Mutating a nanobody against a FlgD Ig-like domain-containing protein

The target is a FlgD Ig-like domain-containing protein from unclassified Elusimicrobiota, possibly a single domain of it.

Target sequence: MAALAILCAGTLRAEGNPVQYLPGMAASGGLPREIITDLTNYPNPFDSRKPGMEGQTLISYMLAKDAKVSVEVYGLLGHRVRSWEFTAGANGGRQGSNLITWDGTNDAGRKVSKGGYLAQIVIETPETTVTAVRKIGVIH

Starting nanobody (VHH), numbered sequentially along the chain: QVQLVETGGGLVQPGGSLRLSCTASGFTFSFRDMTWYRQAPGKQRELVAVISQDGDTKNYTDSVRGRFTISRDNTKNMVYLQMNSLKPEDTAVYYCNVFINDSWGQGTQVTVSS

Predicted complex (target, then binder):
Amino acid sequence: MAALAILCAGTLRAEGNPVQYLPGMAASGGLPREIITDLTNYPNPFDSRKPGMEGQTLISYMLAKDAKVSVEVYGLLGHRVRSWEFTAGANGGRQGSNLITWDGTNDAGRKVSKGGYLAQIVIETPETTVTAVRKIGVIH
Amino acid sequence: QVQLVETGGGLVQPGGSLRLSCTASGFTFSFRDMTWYRQAPGKQRELVAVISQDGDTKNYTDSVRGRFTISRDNTKNMVYLQMNSLKPEDTAVYYCNVFINDSWGQGTQVTVSS
């Protein structure tokens, strides 16, 4: 089994450790479907002072199945600025598309400074835990 | 292969209304959030509206909020954009898509002019 040669890498919470999406691959018989795909956000960067949708970023990802999901946003120095937790089957943790809105505020409701941020998506299933990351820019 | 066909554009006077339709195929429509974008000549394509896979969550760019309504029919694989109180600055080619994708249809032209 050439699992090491096929390992998909993901990034844990900006800690630098890669995280595999789905384990194990059979040769030529097809790769297992990744639990999370199409992780992106729009707009990127975004100006959090603008009104309406332009002042927010829409974090989007696809899940292959219902799962418990945590979404956390970190600043460049590694401190967490915002978090959400979603139960399996609800928006944020449902099979198919999920859409999470971030308005550039921290957990206290205050606007964050301009700069780079890291959104970390942690997906928990009974079989495994998978992490995916997305860089998000805030401008003013 | 994702296919998206936009219809319903046309020429209208300021203050008029149009309803755009988008027929989608090549993917499981009910699993995907859907969007409308528009692109005016010489400008970047901009997101206009988004609707969640179940239709319960909608959001709009500020310039159209209160005038445009996004909706979907998962039994017909269709997404709609009802555009009311149209202004000349709404003139653009309108595109539907899954949220953030490189596969684009031909779009439908909306022109608001007296």

All structures here, and all verdicts on whether a mutation helps or harms binding, come from computation rather than measurement.

Mutant 1. The mutation p.Arg32Asn falls in the binder's CDR1, where the arginine rests against target Met62 and hydrogen bonds to target Ser97. Model output for this mutation: severely impaired binding to the target. The mutant cannot be placed reliably, so its contacts are unknown. Asparagine is short and neutral, and probably cannot reach both partners as arginine does.

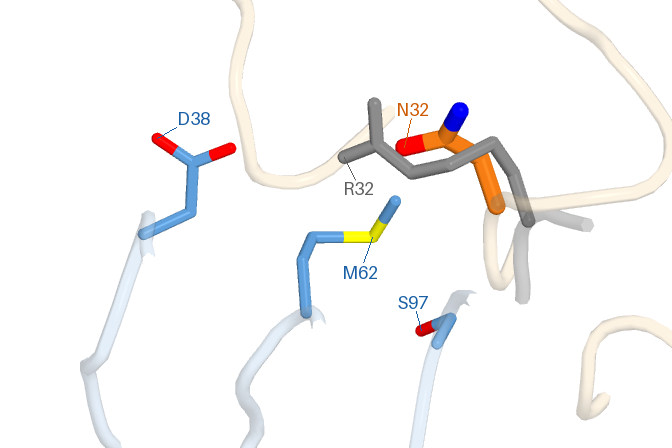
The p.Arg32Asn site with target Asp38, Met62 and Ser97; in the close-ups the old side chain is gray, the new one orange and target residues blue. The close-ups each come from a single predicted structure, whose polar contacts are dashed; the description keeps to bonds found in a majority of the models.

Mutant 2. In CDR2, p.Val50Ala replaces a valine that lies against target Leu99. The variant is predicted to bind the target much worse. No dependable binding arrangement emerges. Losing two methyl groups plausibly leaves a gap where nonpolar surfaces met.

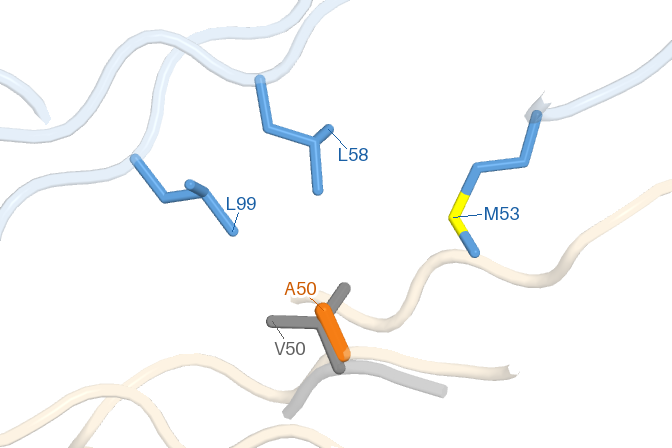
The p.Val50Ala site with target Met53, Leu58 and Leu99.

Mutant 3. With p.Arg32Tyr, an aromatic ring replaces the binder arginine that touches target Met62 and Ser97. It would seem that this leaves predicted affinity far lower. The modelled complex is too uncertain to read. Tyrosine restores the bulk that asparagine lacks, so size alone seems insufficient, and arginine's flexibility or positive charge may be what counts.

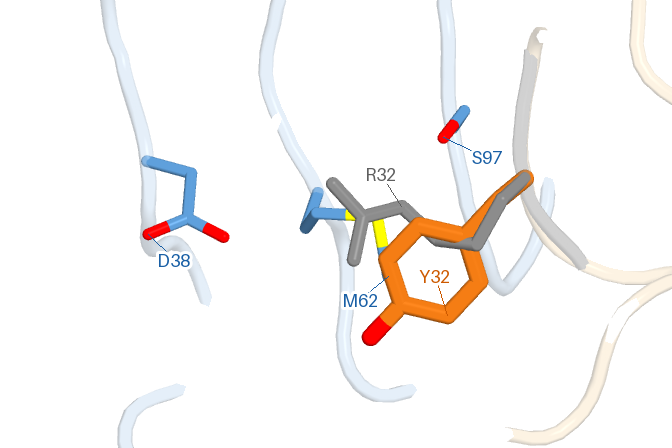
The p.Arg32Tyr variant laid onto the earlier design's pose, with target Asp38, Met62 and Ser97.

Mutant 4. The mutation p.Asp33Val alters a CDR1 residue that sits against target Ser97 and shares a backbone hydrogen bond with it. Relative to the running best, the mutant probably binds worse, according to the prediction. Its position on the target is unresolved. Valine keeps the main-chain groups, which suggests that the acidic side chain contributes something of its own.

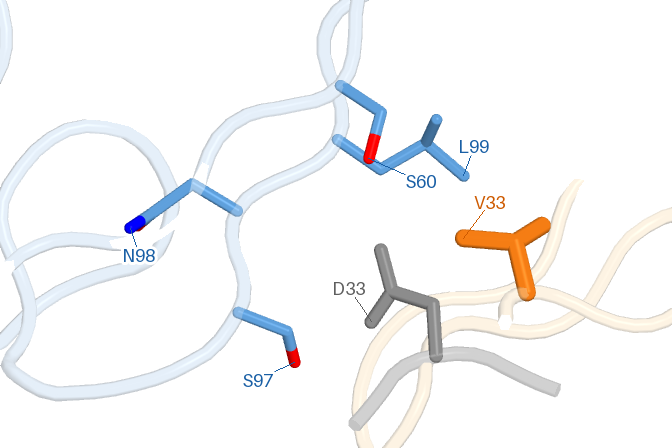
The p.Asp33Val site with target Ser60, Ser97, Asn98 and Leu99.

Mutant 5. Next, p.Asp33Gly removes the binder side chain that lies against target Ser97. Computed binding after this mutation is weaker. No trustworthy complex is obtained. Glycine gives up the carboxylate and may also loosen the loop that makes the backbone hydrogen bond.

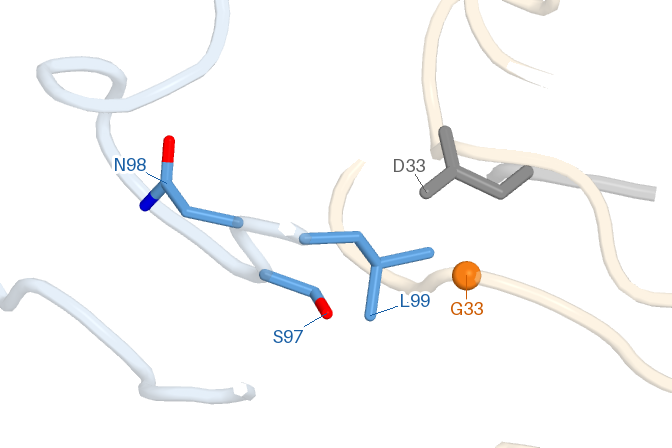
The p.Asp33Gly site with target Ser97, Asn98 and Leu99.

Mutant 6. In CDR3, p.Phe99Tyr adds a hydroxyl to a ring nestled against target Leu58, Ser60 and Leu99. Model output for this mutation: impaired binding to the target. The mutant's placement is uncertain. A hydroxyl between two leucines could be crowded, or could shed its water without finding a hydrogen-bond partner.

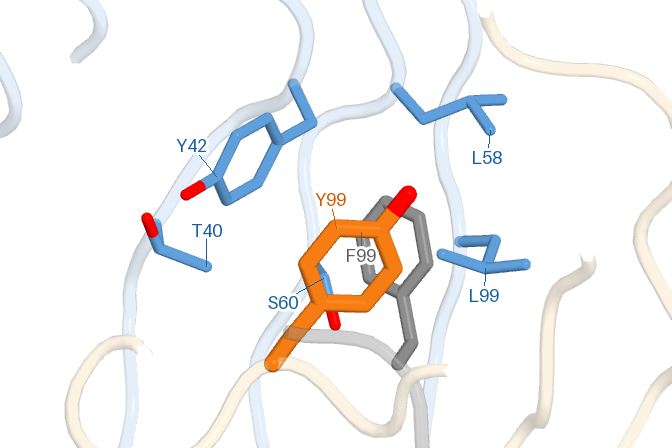
The p.Phe99Tyr site with target Thr40, Tyr42, Leu58, Ser60 and Leu99.

Mutant 7. The mutation p.Asp33Leu puts a nonpolar side chain of similar shape in place of the binder aspartate beside target Ser97. The variant is expected to bind the target far worse. It settles into no credible orientation. Matching aspartate's branching seems to be of little use without its chemistry.

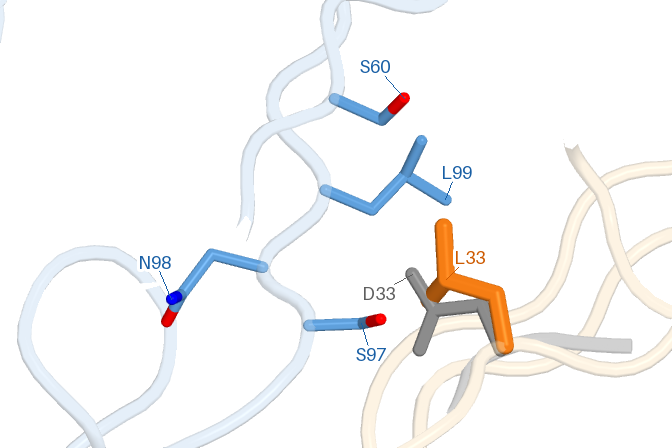
The p.Asp33Leu site with target Ser60, Ser97, Asn98 and Leu99.

Mutant 8. With p.Asp33Tyr, the same binder contact with target Ser97 is given a large ring carrying a hydroxyl. It would seem from the calculation that this leaves affinity lower. The new contacts cannot be established. A neutral hydroxyl at the end of a rigid ring is presumably a poor substitute for a carboxylate.

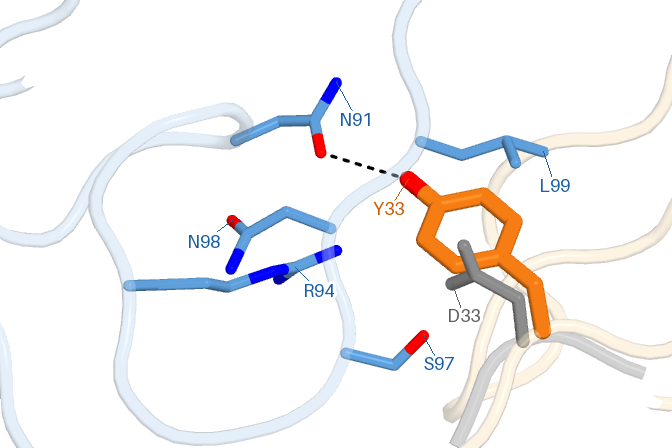
The p.Asp33Tyr site with target Asn91, Arg94, Ser97, Asn98 and Leu99.

Mutant 9. In CDR2, p.Gln53Tyr replaces a glutamine that leans on target Arg94 and hydrogen bonds to the backbone of target Gln95 and Ser97. Relative to the running best, the mutant is predicted to bind worse. No reliable docking results. Glutamine's flexible amide can both donate and accept hydrogen bonds, and tyrosine probably cannot reproduce that fit to the target's main chain.

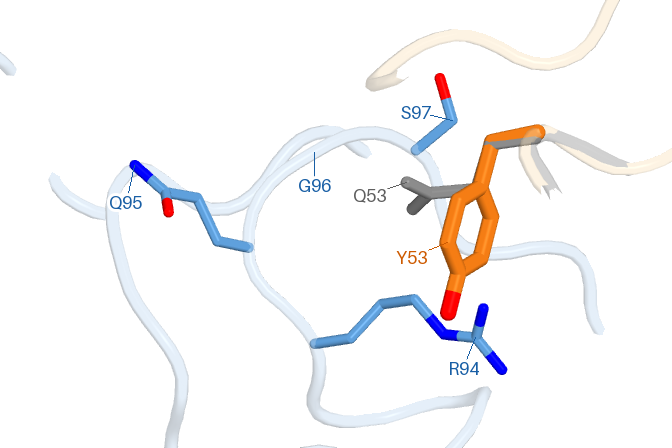
The p.Gln53Tyr variant laid onto the earlier design's pose, with target Arg94, Gln95, Gly96 and Ser97.

Mutant 10. The mutation p.Phe31Leu changes a CDR1 residue that covers target Gln95 and Gly96 and makes backbone hydrogen bonds with target Ser97. Modelled binding after this mutation is stronger, and the mutant becomes the running best. Leucine keeps the same contacts, so they do not explain the gain. A smaller nonpolar side chain may simply sit more comfortably against this loop.

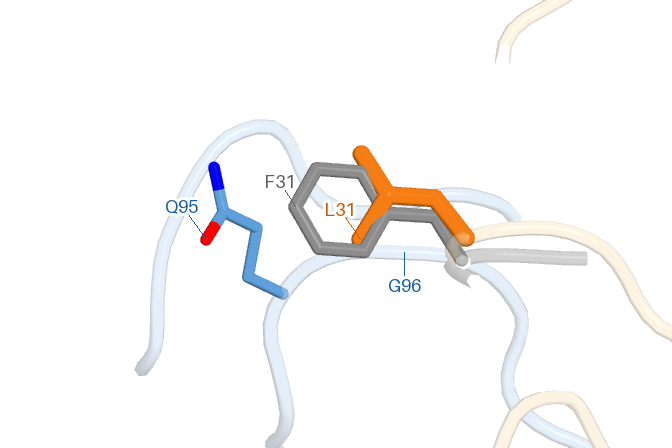
The p.Phe31Leu site with target Gln95 and Gly96.

Mutant 11. Now p.Leu31Lys places a positive charge where the binder's leucine meets target Gln95, Gly96 and Ser97. Model output for this mutation: greatly impaired binding to the target, so Leu31 stays. The complex is poorly defined. Both phenylalanine and leucine are accommodated here, which suggests a preference for nonpolar side chains, and lysine may also be repelled by nearby target Arg94.

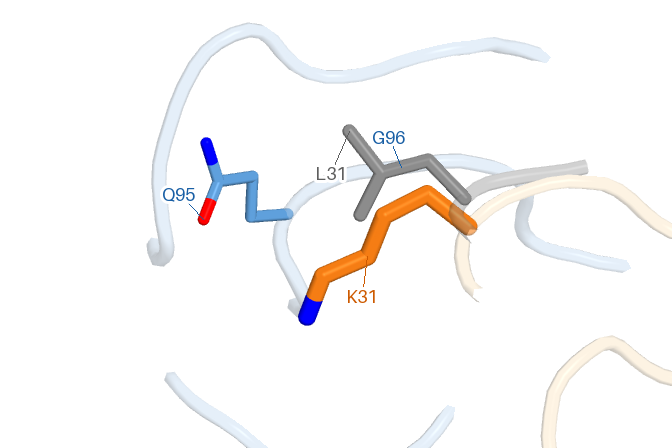
The p.Leu31Lys site with target Gln95 and Gly96.

Mutant 12. The mutation p.Arg32Ser shortens a binder residue that, in the running best, forms a salt bridge with target Asp38 while still touching target Met62. The variant is predicted to bind the target far worse. It has no convincing fit. Serine, asparagine and tyrosine all lack arginine's charge and reach, which is a likely common cause of their losses.

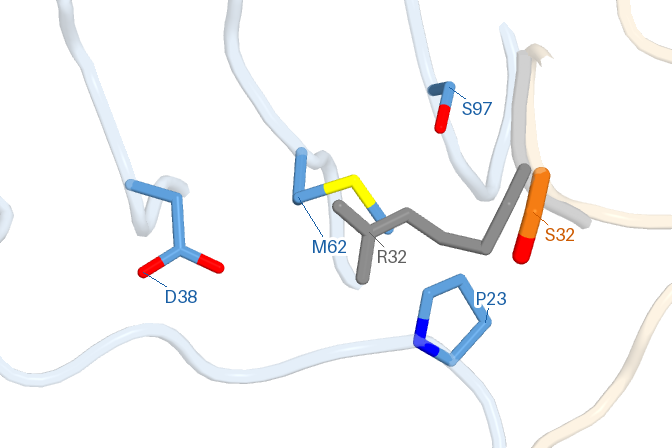
The p.Arg32Ser site with target Pro23, Asp38, Met62 and Ser97.

Mutant 13. With p.Asp33Asn, the binder's carboxylate next to target Ser97 becomes an amide of nearly the same size. It would seem that this leaves computed affinity lower. Asparagine retains both the packing and the backbone hydrogen bond with Ser97, and binder Phe99 even gains contact with target Tyr42. These contacts do not account for the drop. The comparison points to the negative charge, although Asp33 shows no salt bridge to the target.

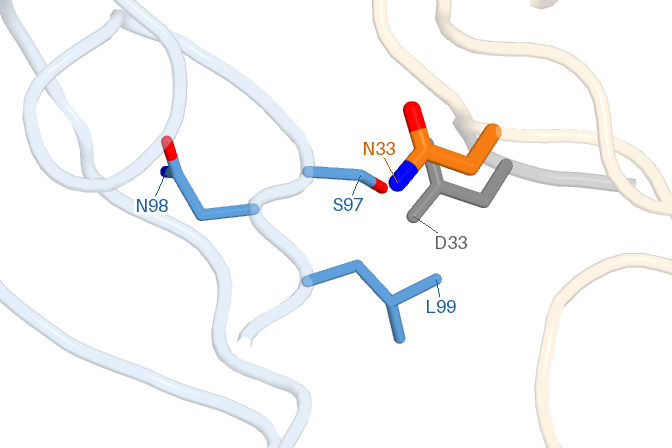
The p.Asp33Asn site with target Ser97, Asn98 and Leu99.

Mutant 14. The pair p.Asp54Glu + p.Ile100Thr changes two binder loops. Asp54 in CDR2 forms a salt bridge with target Arg94, and Ile100 in CDR3 lies against target Thr40 and Asn41. Relative to the running best, the double mutant is predicted to bind better, and both mutations are carried forward. Thr100 hydrogen bonds to target Asp38 and fits against it and Thr40. Glu54 only grazes Arg94, which pairs with binder Asp56 instead, and binder Phe99 loses contact with target Leu58 and Leu99. A hydroxyl plausibly suits this polar patch of the target, but this mutant alone cannot assign the credit to either mutation.

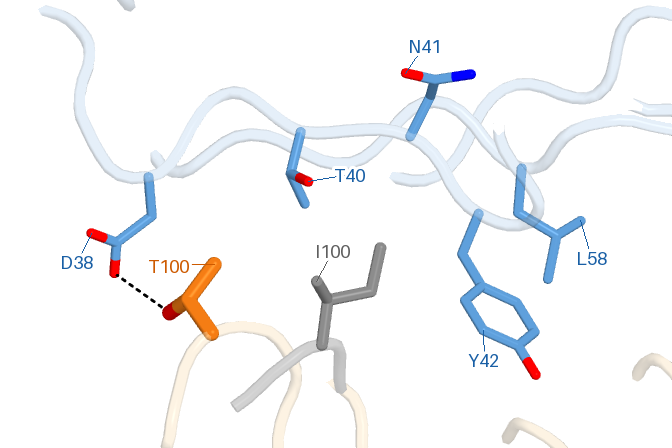
The p.Ile100Thr site of the double mutant with target Asp38, Thr40, Asn41, Tyr42 and Leu58.

Mutant 15. The mutation p.Glu54Asp restores aspartate where the binder's glutamate makes only glancing contact with target Arg94. Predicted binding after this mutation is stronger, and the mutant becomes the running best. Asp54 regains its salt bridge with Arg94, and binder Asp56 gives up its own. The shorter acid apparently places its charge better. This design differs from mutant 10 only by p.Ile100Thr, so the threonine can now be credited with the earlier gain.

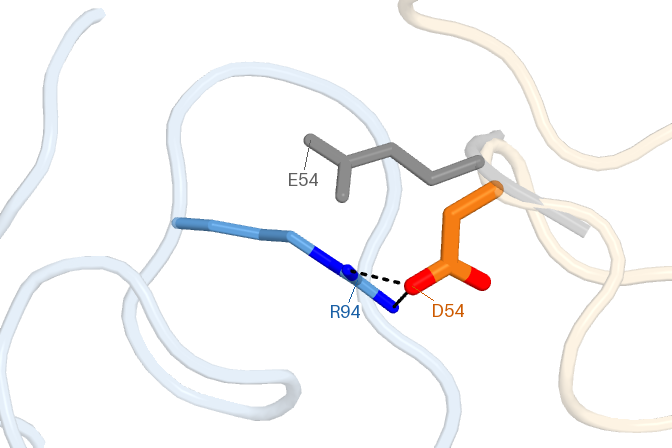
The p.Glu54Asp site with target Arg94.

Mutant 16. In CDR3, p.Thr100Gly removes the side chain that hydrogen bonds to target Asp38 and touches target Thr40. Model output for this mutation: sharply impaired binding to the target, so Thr100 stays. Glycine holds no lasting contact with the target. Isoleucine offers packing, threonine packing plus a hydrogen bond, and glycine neither, which would explain their order.

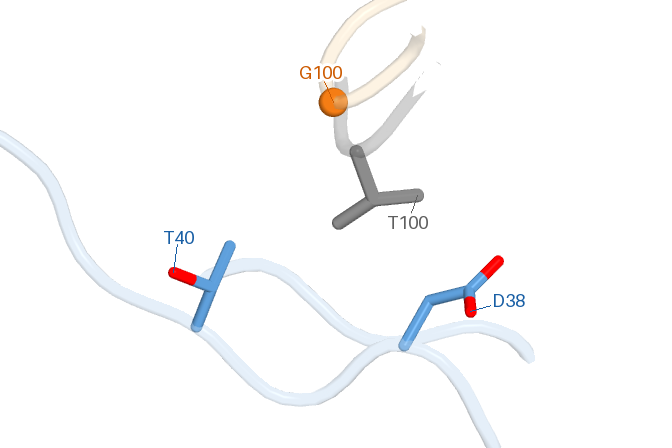
The p.Thr100Gly site with target Asp38 and Thr40.

Mutant 17. The mutation p.Asp33Phe sets a nonpolar ring where the binder's aspartate meets target Ser97. The variant is computed to bind the target much worse. Its orientation cannot be pinned down. Like the other neutral replacements it loses the carboxylate, and its bulk may add crowding.

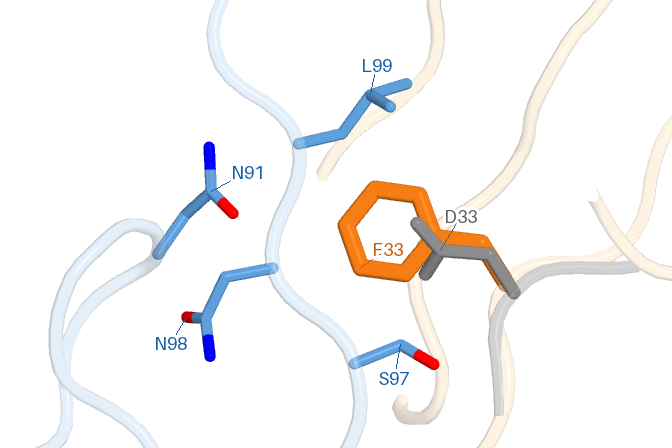
The p.Asp33Phe site with target Asn91, Ser97, Asn98 and Leu99.

Mutant 18. With p.Asp33Glu, the binder's acid beside target Ser97 grows by one methylene group. It would seem that this leaves predicted affinity higher, and the mutation is kept. Glu33 preserves the backbone hydrogen bond, adds a side-chain hydrogen bond to Ser97 and reaches target Leu99. Binder Phe99 recovers its contact with target Leu58, while binder Leu31 loses a hydrogen bond to Ser97 but keeps its backbone-to-backbone link. Glutamate is the only replacement tried here that keeps the negative charge, and its extra length probably lets it use that chemistry better.

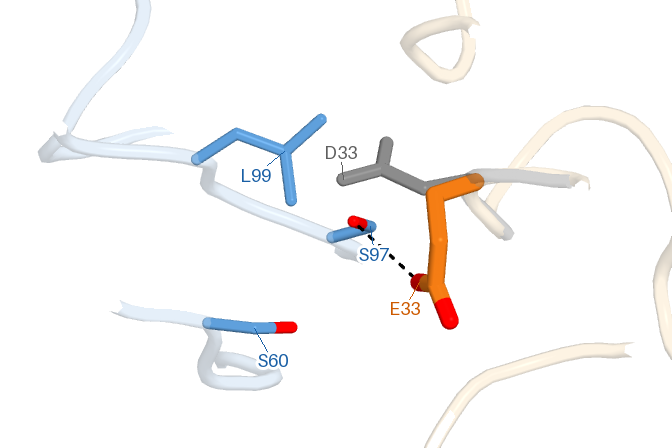
The p.Asp33Glu site, with the old binder laid onto the new pose, and target Ser60, Ser97 and Leu99.

The best design overall is mutant 18, which carries p.Phe31Leu + p.Asp33Glu + p.Ile100Thr. It is predicted to bind far better than the starting nanobody, and its interface is modelled with confidence.

Final sequence: QVQLVETGGGLVQPGGSLRLSCTASGFTFSLREMTWYRQAPGKQRELVAVISQDGDTKNYTDSVRGRFTISRDNTKNMVYLQMNSLKPEDTAVYYCNVFTNDSWGQGTQVTVSS

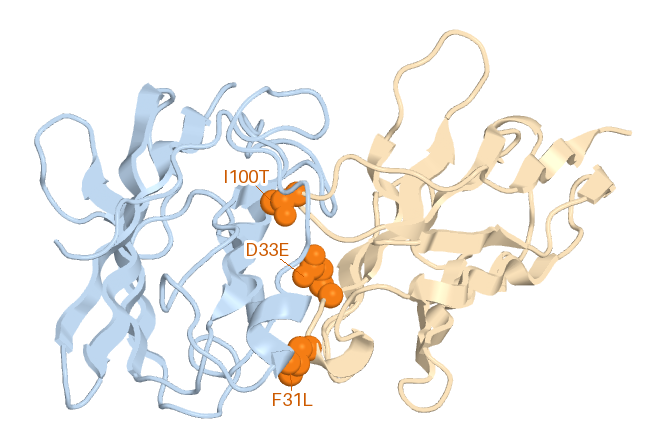
The whole final complex, with the target pale blue, the binder pale orange and the side chains that differ from the start as orange spheres.

The predictions favor a binder that grips the target's stretch from Arg94 to Ser97 with closely matched side chains. That means a moderately sized nonpolar leucine at binder position 31 over Gln95 and Gly96, an acid at 33 beside Ser97, preferably glutamate, glutamine at 53 to bond with the target backbone, and aspartate at 54 to pair with Arg94. Acid length matters in both places, with the longer preferred at 33 and the shorter at 54.

Around target Asp38, they favor arginine at binder position 32 for a salt bridge and threonine at 100 for a hydrogen bond. Near target Leu58 and Leu99, they favor keeping binder Val50 and Phe99 for nonpolar packing. Framework residues also take part, including binder Leu47 against target Tyr42 and Met53, and binder Thr61 bonded to target Glu54, but these are untested, as is the like-charge approach of binder Glu46 to that glutamate.

The binder changes that the predictions disfavor are lysine at 31, losing the arginine at 32, neutral residues at 33, shrinking 50 to alanine, tyrosine at 53 or 99, and removing the side chain at 100.